# Residue replacements in a minibinder designed against archaeal large ribosomal subunit protein eL31

Target sequence: MEERIYTVPLRRHFLKKTRVKRAKAAVNALRRFVKRHMKVEEDELIRIDPKVNEAIWARGAKKPPARIKVLVQKVRREDETHVVYVKLPEEES

Starting binder sequence: SKEKRRLLRILDKAVEIFLTKDFESNEELARLFSEIVEKHKSSPLARTEAVRRAIGVLERAKRLIRKSEGMEVVRISLNSFNEAFDIVVEGLN

Predicted complex (target, then binder):
Amino acid sequence: MEERIYTVPLRRHFLKKTRVKRAKAAVNALRRFVKRHMKVEEDELIRIDPKVNEAIWARGAKKPPARIKVLVQKVRREDETHVVYVKLPEEES
Amino acid sequence: SKEKRRLLRILDKAVEIFLTKDFESNEELARLFSEIVEKHKSSPLARTEAVRRAIGVLERAKRLIRKSEGMEVVRISLNSFNEAFDIVVEGLN
């Protein structure tokens, strides 16, 4: 299992979109960041935890966070189903 | 296990399409759900409890998004894709 914490910049990516589409663009930017930095292969899957989606959408579609801190875990299963999980860090302080 | 990975990739691709495509209507989004359901129904694993449950989740979400607006459509869609994903990951070997 491979595990890393990132603070992912989102603003520069979602400012390109109309205001009502910004949160959706922010989630997409997060997926692309994870694919790039964890070197996610074509046979590997990305699952964004619902709590991460809720954090990005917390202030509505027009005001996603400028950045988001996430825990990213690449899990290799015995059945060769390899999933990259994106979660909120569980321990804060 | 190849078929399990194929089904999971279909769900992962669905999230990617949802996050990147500008849907003109909830009915257009419902067509995406229908496509994903048909791909699961045509699978050799379609008779398993896990795949039947995943299909049920997606079909329920399809009906709900037609009656929903705004951010509720986003929540229902992403949650249903994630739930179906978890069912397949955990229910198939």
């Amino acid at each position: 299992m491979e595990e890393r914490i990132y603070t992912v910049p989102l603003r520069r990516h979602f400012l390109k979109k109309t205001r009502v589409k910004r949160a959706k663009a922010a989630v997409n930017a997060l997926r692309r960041f994870v694919k790039r930095h964890m070197k996610v292969e074509e046979d590997e899957l990305i699952r964004i935890d619902p709590k991460v989606n809720e954090a990005i959408w917390a202030r509505g579609a027009k005001k996603p966070p400028a950045r988001i801190k996430v825990l990213v875990q690449k899990v290799r299963r015995e059945d060769e189903t390899h999933v990259v999980y994106v979660k909120l860090p569980e321990e804060e302080s | 296990s190849k078929e399990k990975r194929r089904l999971l990739r279909i769900l992962d691709k669905a999230v990617e399409i949802f996050l990147t495509k500008d849907f003109e209507s909830n009915e257009e989004l419902a067509r995406l759900f229908s496509e994903i359901v048909e791909k699961h129904k045509s699978s050799p694993l379609a008779r398993t409890e896990a795949v039947r449950r995943a299909i049920g989740v997606l079909e329920r979400a399809k009906r709900l998004i037609r009656k929903s607006e705004g951010m509720e459509v986003v929540r229902i869609s992403l949650n249903s894709f994630n739930e179906a994903f978890d069912i397949v990951v955990e229910g198939l070997n």

All structures and changes in binding described here were predicted computationally, and none was measured experimentally.

## Arginine 5 to glutamate, asparagine 82 to leucine and valine 89 to aspartate

These binder replacements were predicted to impair binding, so the starting design remained the baseline. In the first helix, Arg5 had packed against target Glu80 and Thr81 and formed a salt bridge with Glu80. Glu5 lost these contacts, plausibly through charge repulsion. In the fourth helix, Leu82 lay against target Ile48 and Pro50 but lacked the asparagine's hydrogen bond to the Ile48 backbone. Asp89 gained a salt bridge with target Arg77 and a hydrogen bond to Tyr85, which evidently did not compensate.

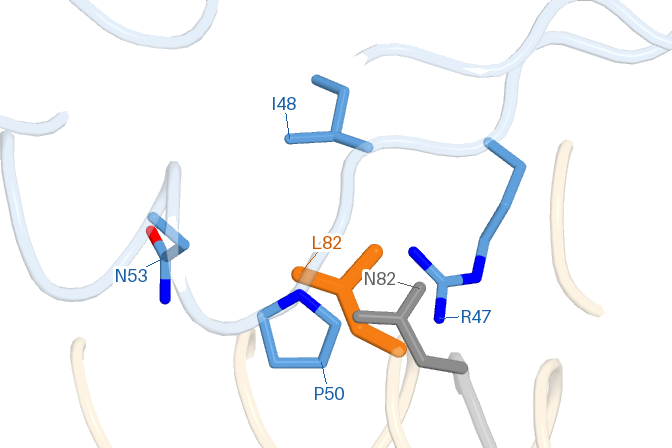
Binder asparagine 82 to leucine near target Ile48 and Pro50, with the old side chain in gray, the new one in orange and target residues in blue. Each close-up shows one of several predicted models, with close polar atoms joined by dashes; the description keeps to bonds found in a majority of the models.

## Phenylalanine 85 to tryptophan

This design ranked lower than the baseline and was set aside. Both rings, projecting from the binder's fourth helix, rested on target strand residues Leu45, Arg47 and Val83. The larger indole found no new partner, and binder Arg5 lost its salt bridge with target Glu80, suggesting that the extra bulk disturbed the fit elsewhere.

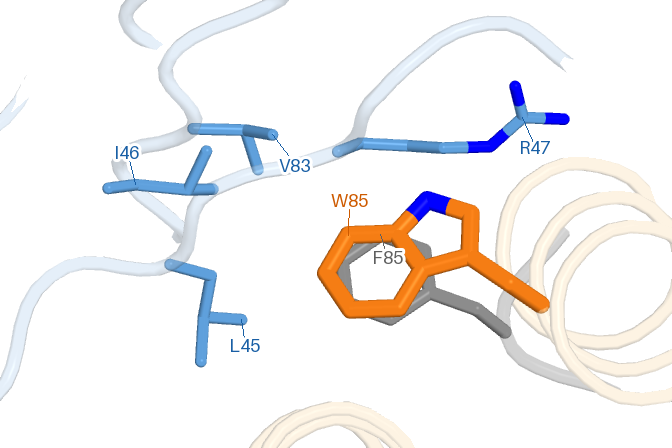
Binder phenylalanine 85 to tryptophan beside target Leu45, Arg47 and Val83.

## Glutamate 16 to serine, asparagine 82 to glycine and leucine 92 to serine

Predicted affinity fell sharply, and the design, which could not be placed reliably on the target, was dropped. Binder Glu16 and Leu92 had only grazed the target, whereas Asn82 had hydrogen-bonded to the backbone of target Ile48. Glycine cannot supply that side-chain bond and tends to destabilize helices, making it a plausible but unproven cause.

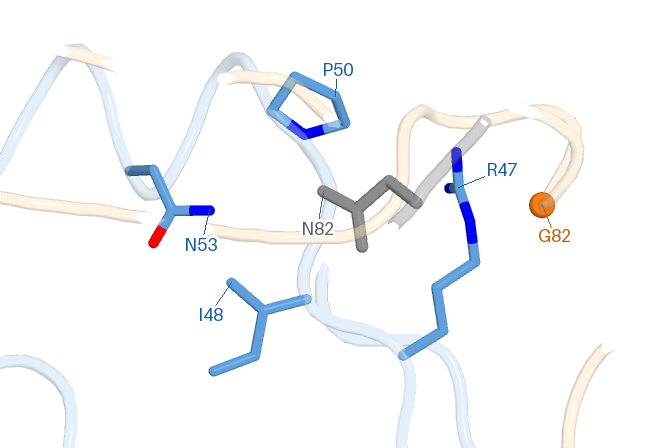
Binder asparagine 82 to glycine, overlaid on the baseline pose near target Arg47, Ile48 and Pro50.

## Serine 1 to aspartate, arginine 5 to methionine and asparagine 79 to methionine

The combination was inferior by the score and was not kept. Binder Met5 settled against target Asp43 and Leu45, giving up the arginine's salt bridge with Glu80. Binder Met79 gained packing on target Pro50, while the N-terminal residue remained peripheral. The new nonpolar contacts may have been worth less than the lost charge pair.

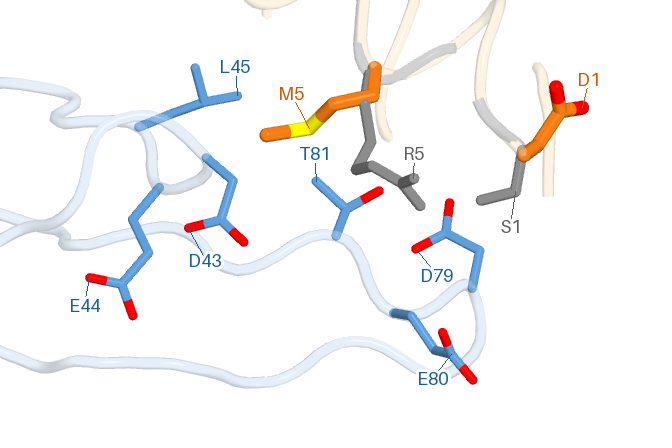
Binder arginine 5 to methionine and serine 1 to aspartate near target Asp43, Leu45, Asp79 and Glu80.

## Serine 1 to threonine and arginine 5 to serine

These replacements were predicted to be deleterious, leaving the baseline unchanged. Binder Thr1, like the original serine, hardly reached target Asp79. Ser5, short and uncharged, lost the pairing with target Glu80 and only brushed Thr81. Glutamate, methionine and serine at position 5 had each accompanied a decline, suggesting a preference for a long, positive side chain, although none was tested alone.

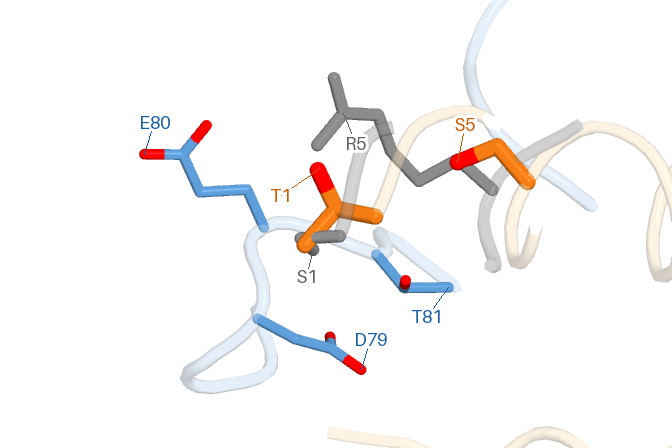
Binder arginine 5 to serine and serine 1 to threonine beside target Asp79, Glu80 and Thr81.

## Leucine 19 to isoleucine and valine 37 to isoleucine

Predicted affinity rose, and this design became the baseline. Near the end of the binder's first helix, Ile19 covered the same target helix residues as leucine had: Val27, Asn28 and Arg31. Position 37, in the second helix, made no consistent target contact before or after. Binder Asn82 added packing against target Arg47, but the contacts did not show which replacement helped.

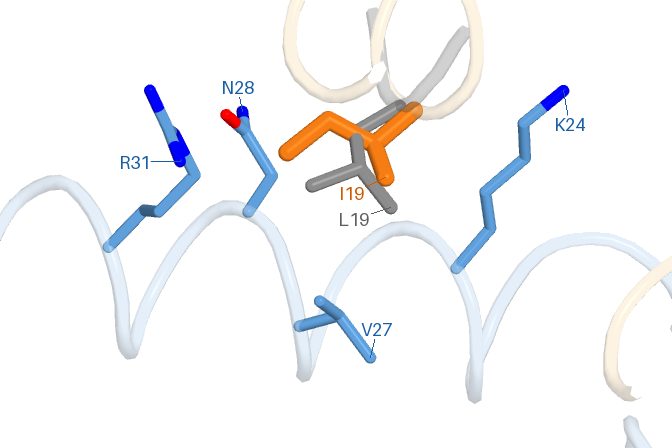
Binder leucine 19 to isoleucine against target Val27, Asn28 and Arg31.

## Isoleucine 19 to tyrosine, aspartate 86 to tryptophan and valine 89 to glutamine

This design ranked far lower, gave no dependable binding pose and was discarded. Binder Ile19 had fitted against the target helix, Asp86 had formed a salt bridge with target Arg47, and Val89 had packed on target Arg77. The large aromatic side chains may have crowded the interface while removing a charge pair, but the effects could not be separated.

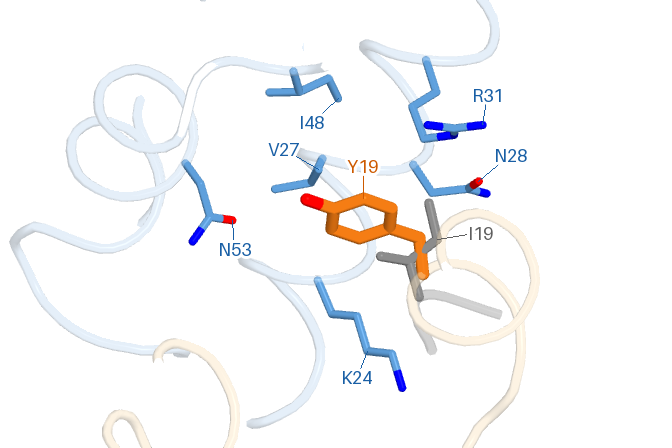
Binder isoleucine 19 to tyrosine near target Lys24, Val27, Asn28 and Arg31.

## Aspartate 12 to asparagine, arginine 75 to glutamine and aspartate 86 to threonine

Together these were predicted to be neutral, and the baseline was retained. The binder shifted on the target, losing the salt bridges from its Asp12 and Asp86 to target Arg31 and Arg47, respectively. Asn12 instead hydrogen-bonded to the backbone of target Glu42 and Glu44, and Gln75 to target Asn53 and the Pro50 backbone. Binder Glu16 took over the pairing with Arg31. One polar network appeared to have substituted for another.

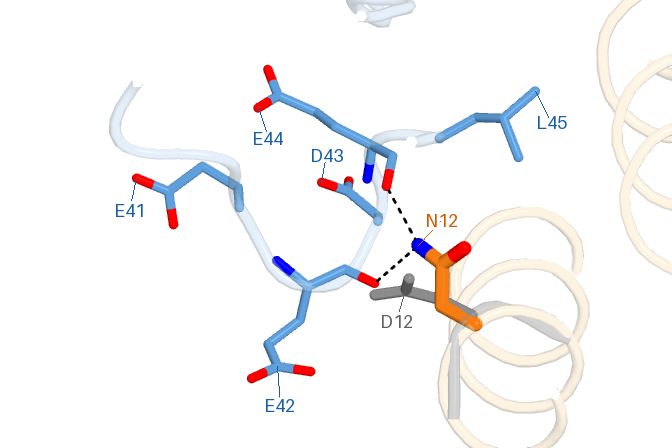
Binder aspartate 12 to asparagine near target Glu42, Glu44 and Leu45, with the earlier binder overlaid on the new pose.

## Valine 89 to leucine

The replacement was predicted to be strongly deleterious and was not adopted. Late in the binder's fourth helix, Leu89 kept the valine's packing on target Arg77, added a backbone hydrogen bond to it and reached Val83. However, binder Asn82 lost its contacts with target Arg47 and Ile48, and binder Phe85 left Val83. In this background, the longer side chain may have displaced the helix from the target strands.

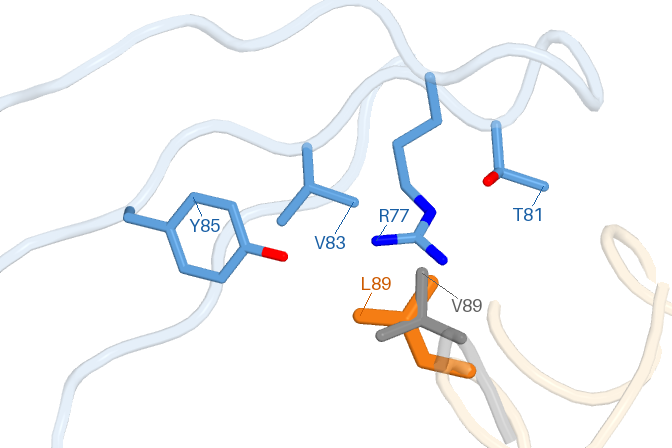
Binder valine 89 to leucine beside target Arg77, Thr81 and Val83.

## Lysine 4 to asparagine, methionine 71 to tyrosine and leucine 78 to glutamine

Predicted affinity dropped steeply, with no trustworthy model of the complex, and the baseline stood. Binder Lys4 had formed a salt bridge with target Asp79, Met71 had lain on target Trp57 and Gly60, and Leu78 on target Asn53. Loss of the charge, a rigid ring in place of flexible methionine, and a polar group in place of leucine could each have contributed.

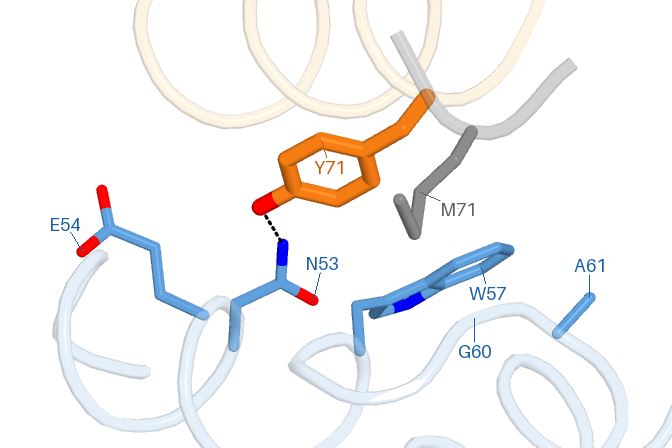
Binder methionine 71 to tyrosine near target Trp57, Gly60 and Ala61.

## Isoleucine 19 to valine and threonine 20 to glutamate

This pair ranked below the baseline and was not carried forward. Binder Val19 still touched target Val27 and Asn28 but no longer reached Arg31. Binder Glu20 gained a hydrogen bond to Asn28, which threonine had scarcely contacted, while binder Phe18 lost its backbone hydrogen bond to target Lys24. Valine may have been too short to fill the site.

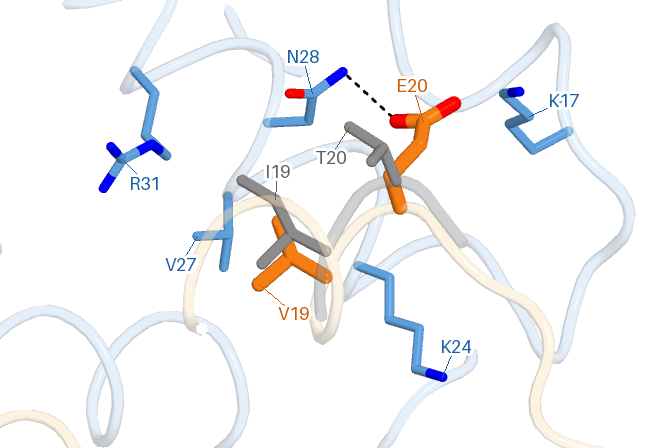
Binder isoleucine 19 to valine and threonine 20 to glutamate beside target Val27, Asn28 and Arg31.

## Valine 74 to leucine

This replacement was predicted to be beneficial and entered the baseline. In the binder's fourth helix, Val74 had packed only on target Trp57, whereas Leu74 extended to Lys24 as well. Binder Leu78 moved from target Asn53 onto Trp57, and binder Asp12 gained hydrogen bonds with target Arg31 and Ile46. The longer aliphatic side chain probably filled the space between the target helices more completely.

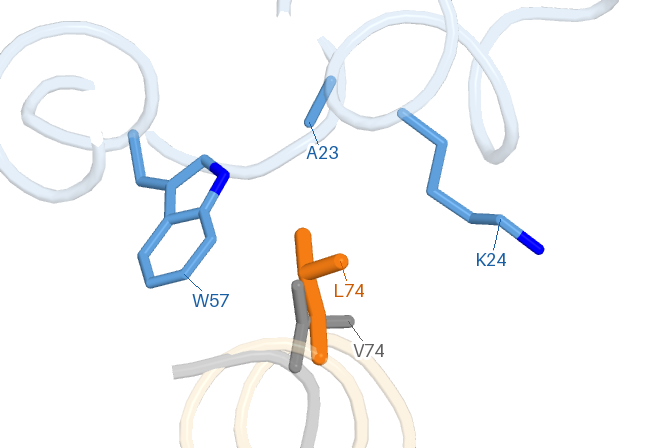
Binder valine 74 to leucine among target Ala23, Lys24 and Trp57.

## Isoleucine 19 to glutamate and phenylalanine 23 to tryptophan

The design was markedly inferior by the score and was abandoned. Binder Glu19 formed a salt bridge with target Arg31 but retained packing only on Val27. Trp23, in a binder loop, remained as marginal to target Lys24 as phenylalanine had been. Binder Arg5 also lost its pairing with target Glu80. A charge pair at position 19 seemed a poor exchange for nonpolar coverage, although the tryptophan may have contributed.

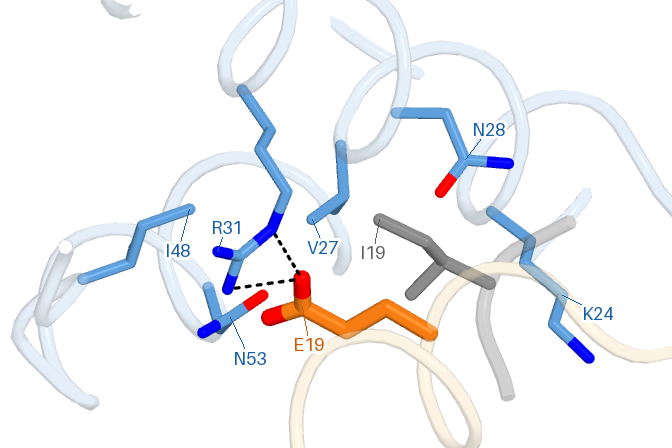
Binder isoleucine 19 to glutamate near target Val27, Asn28 and Arg31.

## Lysine 4 to histidine

This single replacement was predicted to impair binding severely, so lysine was kept. Early in the binder's first helix, Lys4 had packed on target Asp79 and Thr81 and formed a salt bridge with Asp79. Histidine, shorter and mostly uncharged, made no lasting contact, and the neighboring bridge from binder Arg5 to target Glu80 also disappeared. The lysine probably helped anchor this end of the helix.

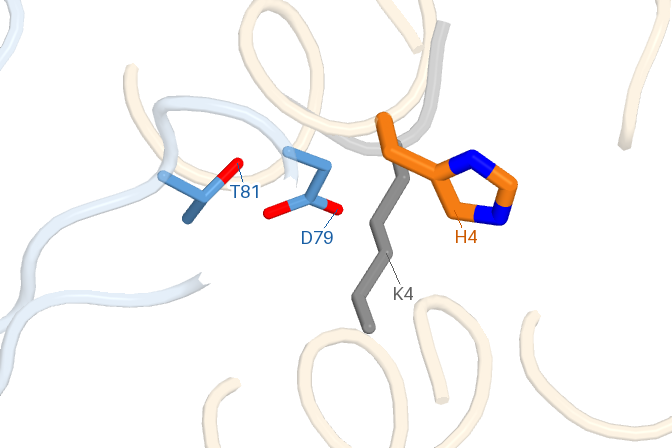
Binder lysine 4 to histidine beside target Asp79 and Thr81.

## Arginine 9 to lysine and leucine 74 to glycine

The design ranked well below the baseline, which was retained. Binder Lys9 packed on target Leu45 but lacked the arginine's hydrogen bond to the Glu42 backbone. Gly74 gave up the leucine's packing on target Lys24 and was left barely in reach of Trp57. Given the earlier predicted gain from enlarging position 74, removing its side chain was a likely contributor.

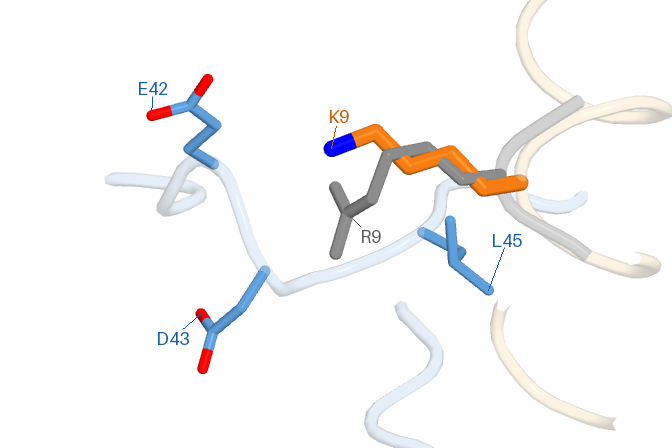
Binder arginine 9 to lysine near target Glu42, Asp43 and Leu45.

## Isoleucine 19 to leucine, serine 77 to threonine and valine 89 to leucine

Predicted affinity rose substantially, and all of these replacements joined the baseline. The restored binder Leu19 contacted target Val27, Asn28 and Arg31, as isoleucine had, and binder Thr77, like serine, had no stable target partner. Leu89 packed on target Thr81 as well as Arg77, and binder Val15 and Leu74 gained packing on target Arg31 and Ala23, respectively.

Leu89 had been strongly unfavorable on its own, before Leu74 was introduced, but here binder Asn82 kept its hydrogen bond to target Ile48. Its effect therefore appeared to depend on the surrounding sequence, and no single replacement could be credited.

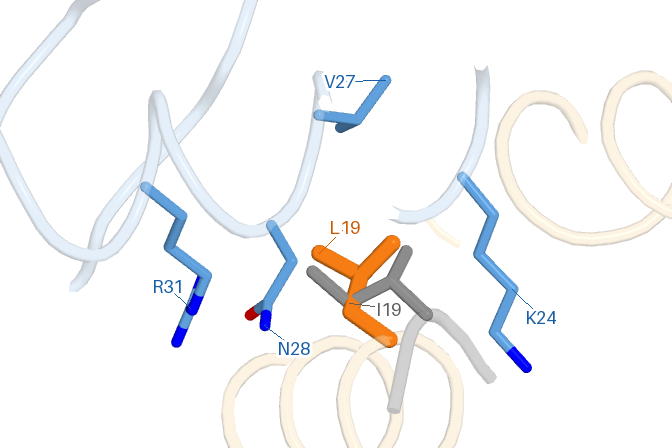
Binder isoleucine 19 to leucine against target Val27, Asn28 and Arg31.

## Leucine 19 to arginine

This replacement was predicted to be highly deleterious, yielded no credible pose and was rejected. Binder Leu19 had covered target Val27, Asn28 and Arg31. Arginine would bring a long, positive side chain to this site, close to target Lys24 and Arg31, so repulsion and poorer nonpolar packing were both plausible causes.

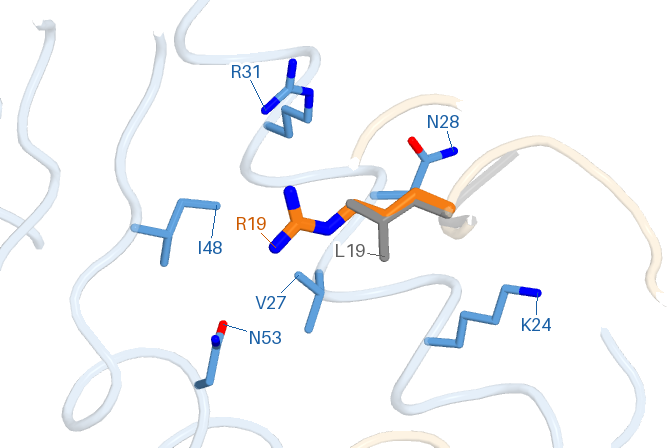
Binder leucine 19 to arginine, overlaid on the baseline pose near target Lys24, Val27 and Arg31.

## Final design and preferences of the target

The best design overall carried valine 37 to isoleucine, valine 74 to leucine, serine 77 to threonine and valine 89 to leucine. It ranked far higher than the starting design, and its interface was predicted with confidence.

Final binder sequence: SKEKRRLLRILDKAVEIFLTKDFESNEELARLFSEIIEKHKSSPLARTEAVRRAIGVLERAKRLIRKSEGMEVLRITLNSFNEAFDIVLEGLN

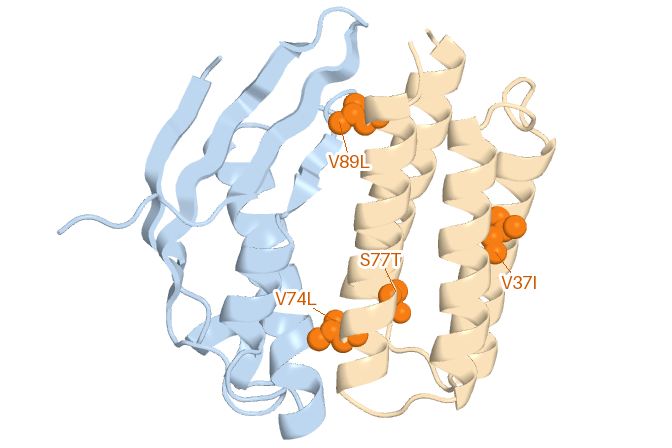
The final complex, with the target in pale blue, the binder in pale orange and side chains differing from the start as orange spheres.

The predictions favored an interface carried by the binder's first and fourth helices. In the first, they favored long, positive side chains at positions 4 and 5, facing target Asp79 and Glu80, and leucine or isoleucine at position 19, against target Val27, Asn28 and Arg31. In the fourth, they favored leucine at position 74, alongside Met71 and Leu78 on target Trp57, with Asn82 bonding to the target Ile48 backbone and Phe85 resting on target Leu45 and Arg47. Binder Asp12 and Asp86 paired with target arginines, though an alternative polar network ranked similarly. Leucine at position 89 was favored only in combination.

Lower-ranking designs argued against removing the positive charges at positions 4 and 5, placing charged, aromatic or shorter side chains at 19, using tryptophan at 85, or introducing glycine at 74 or 82. The evidence was clearest for Lys4, Leu19, Leu74 and Phe85, where single replacements isolated the predicted effect.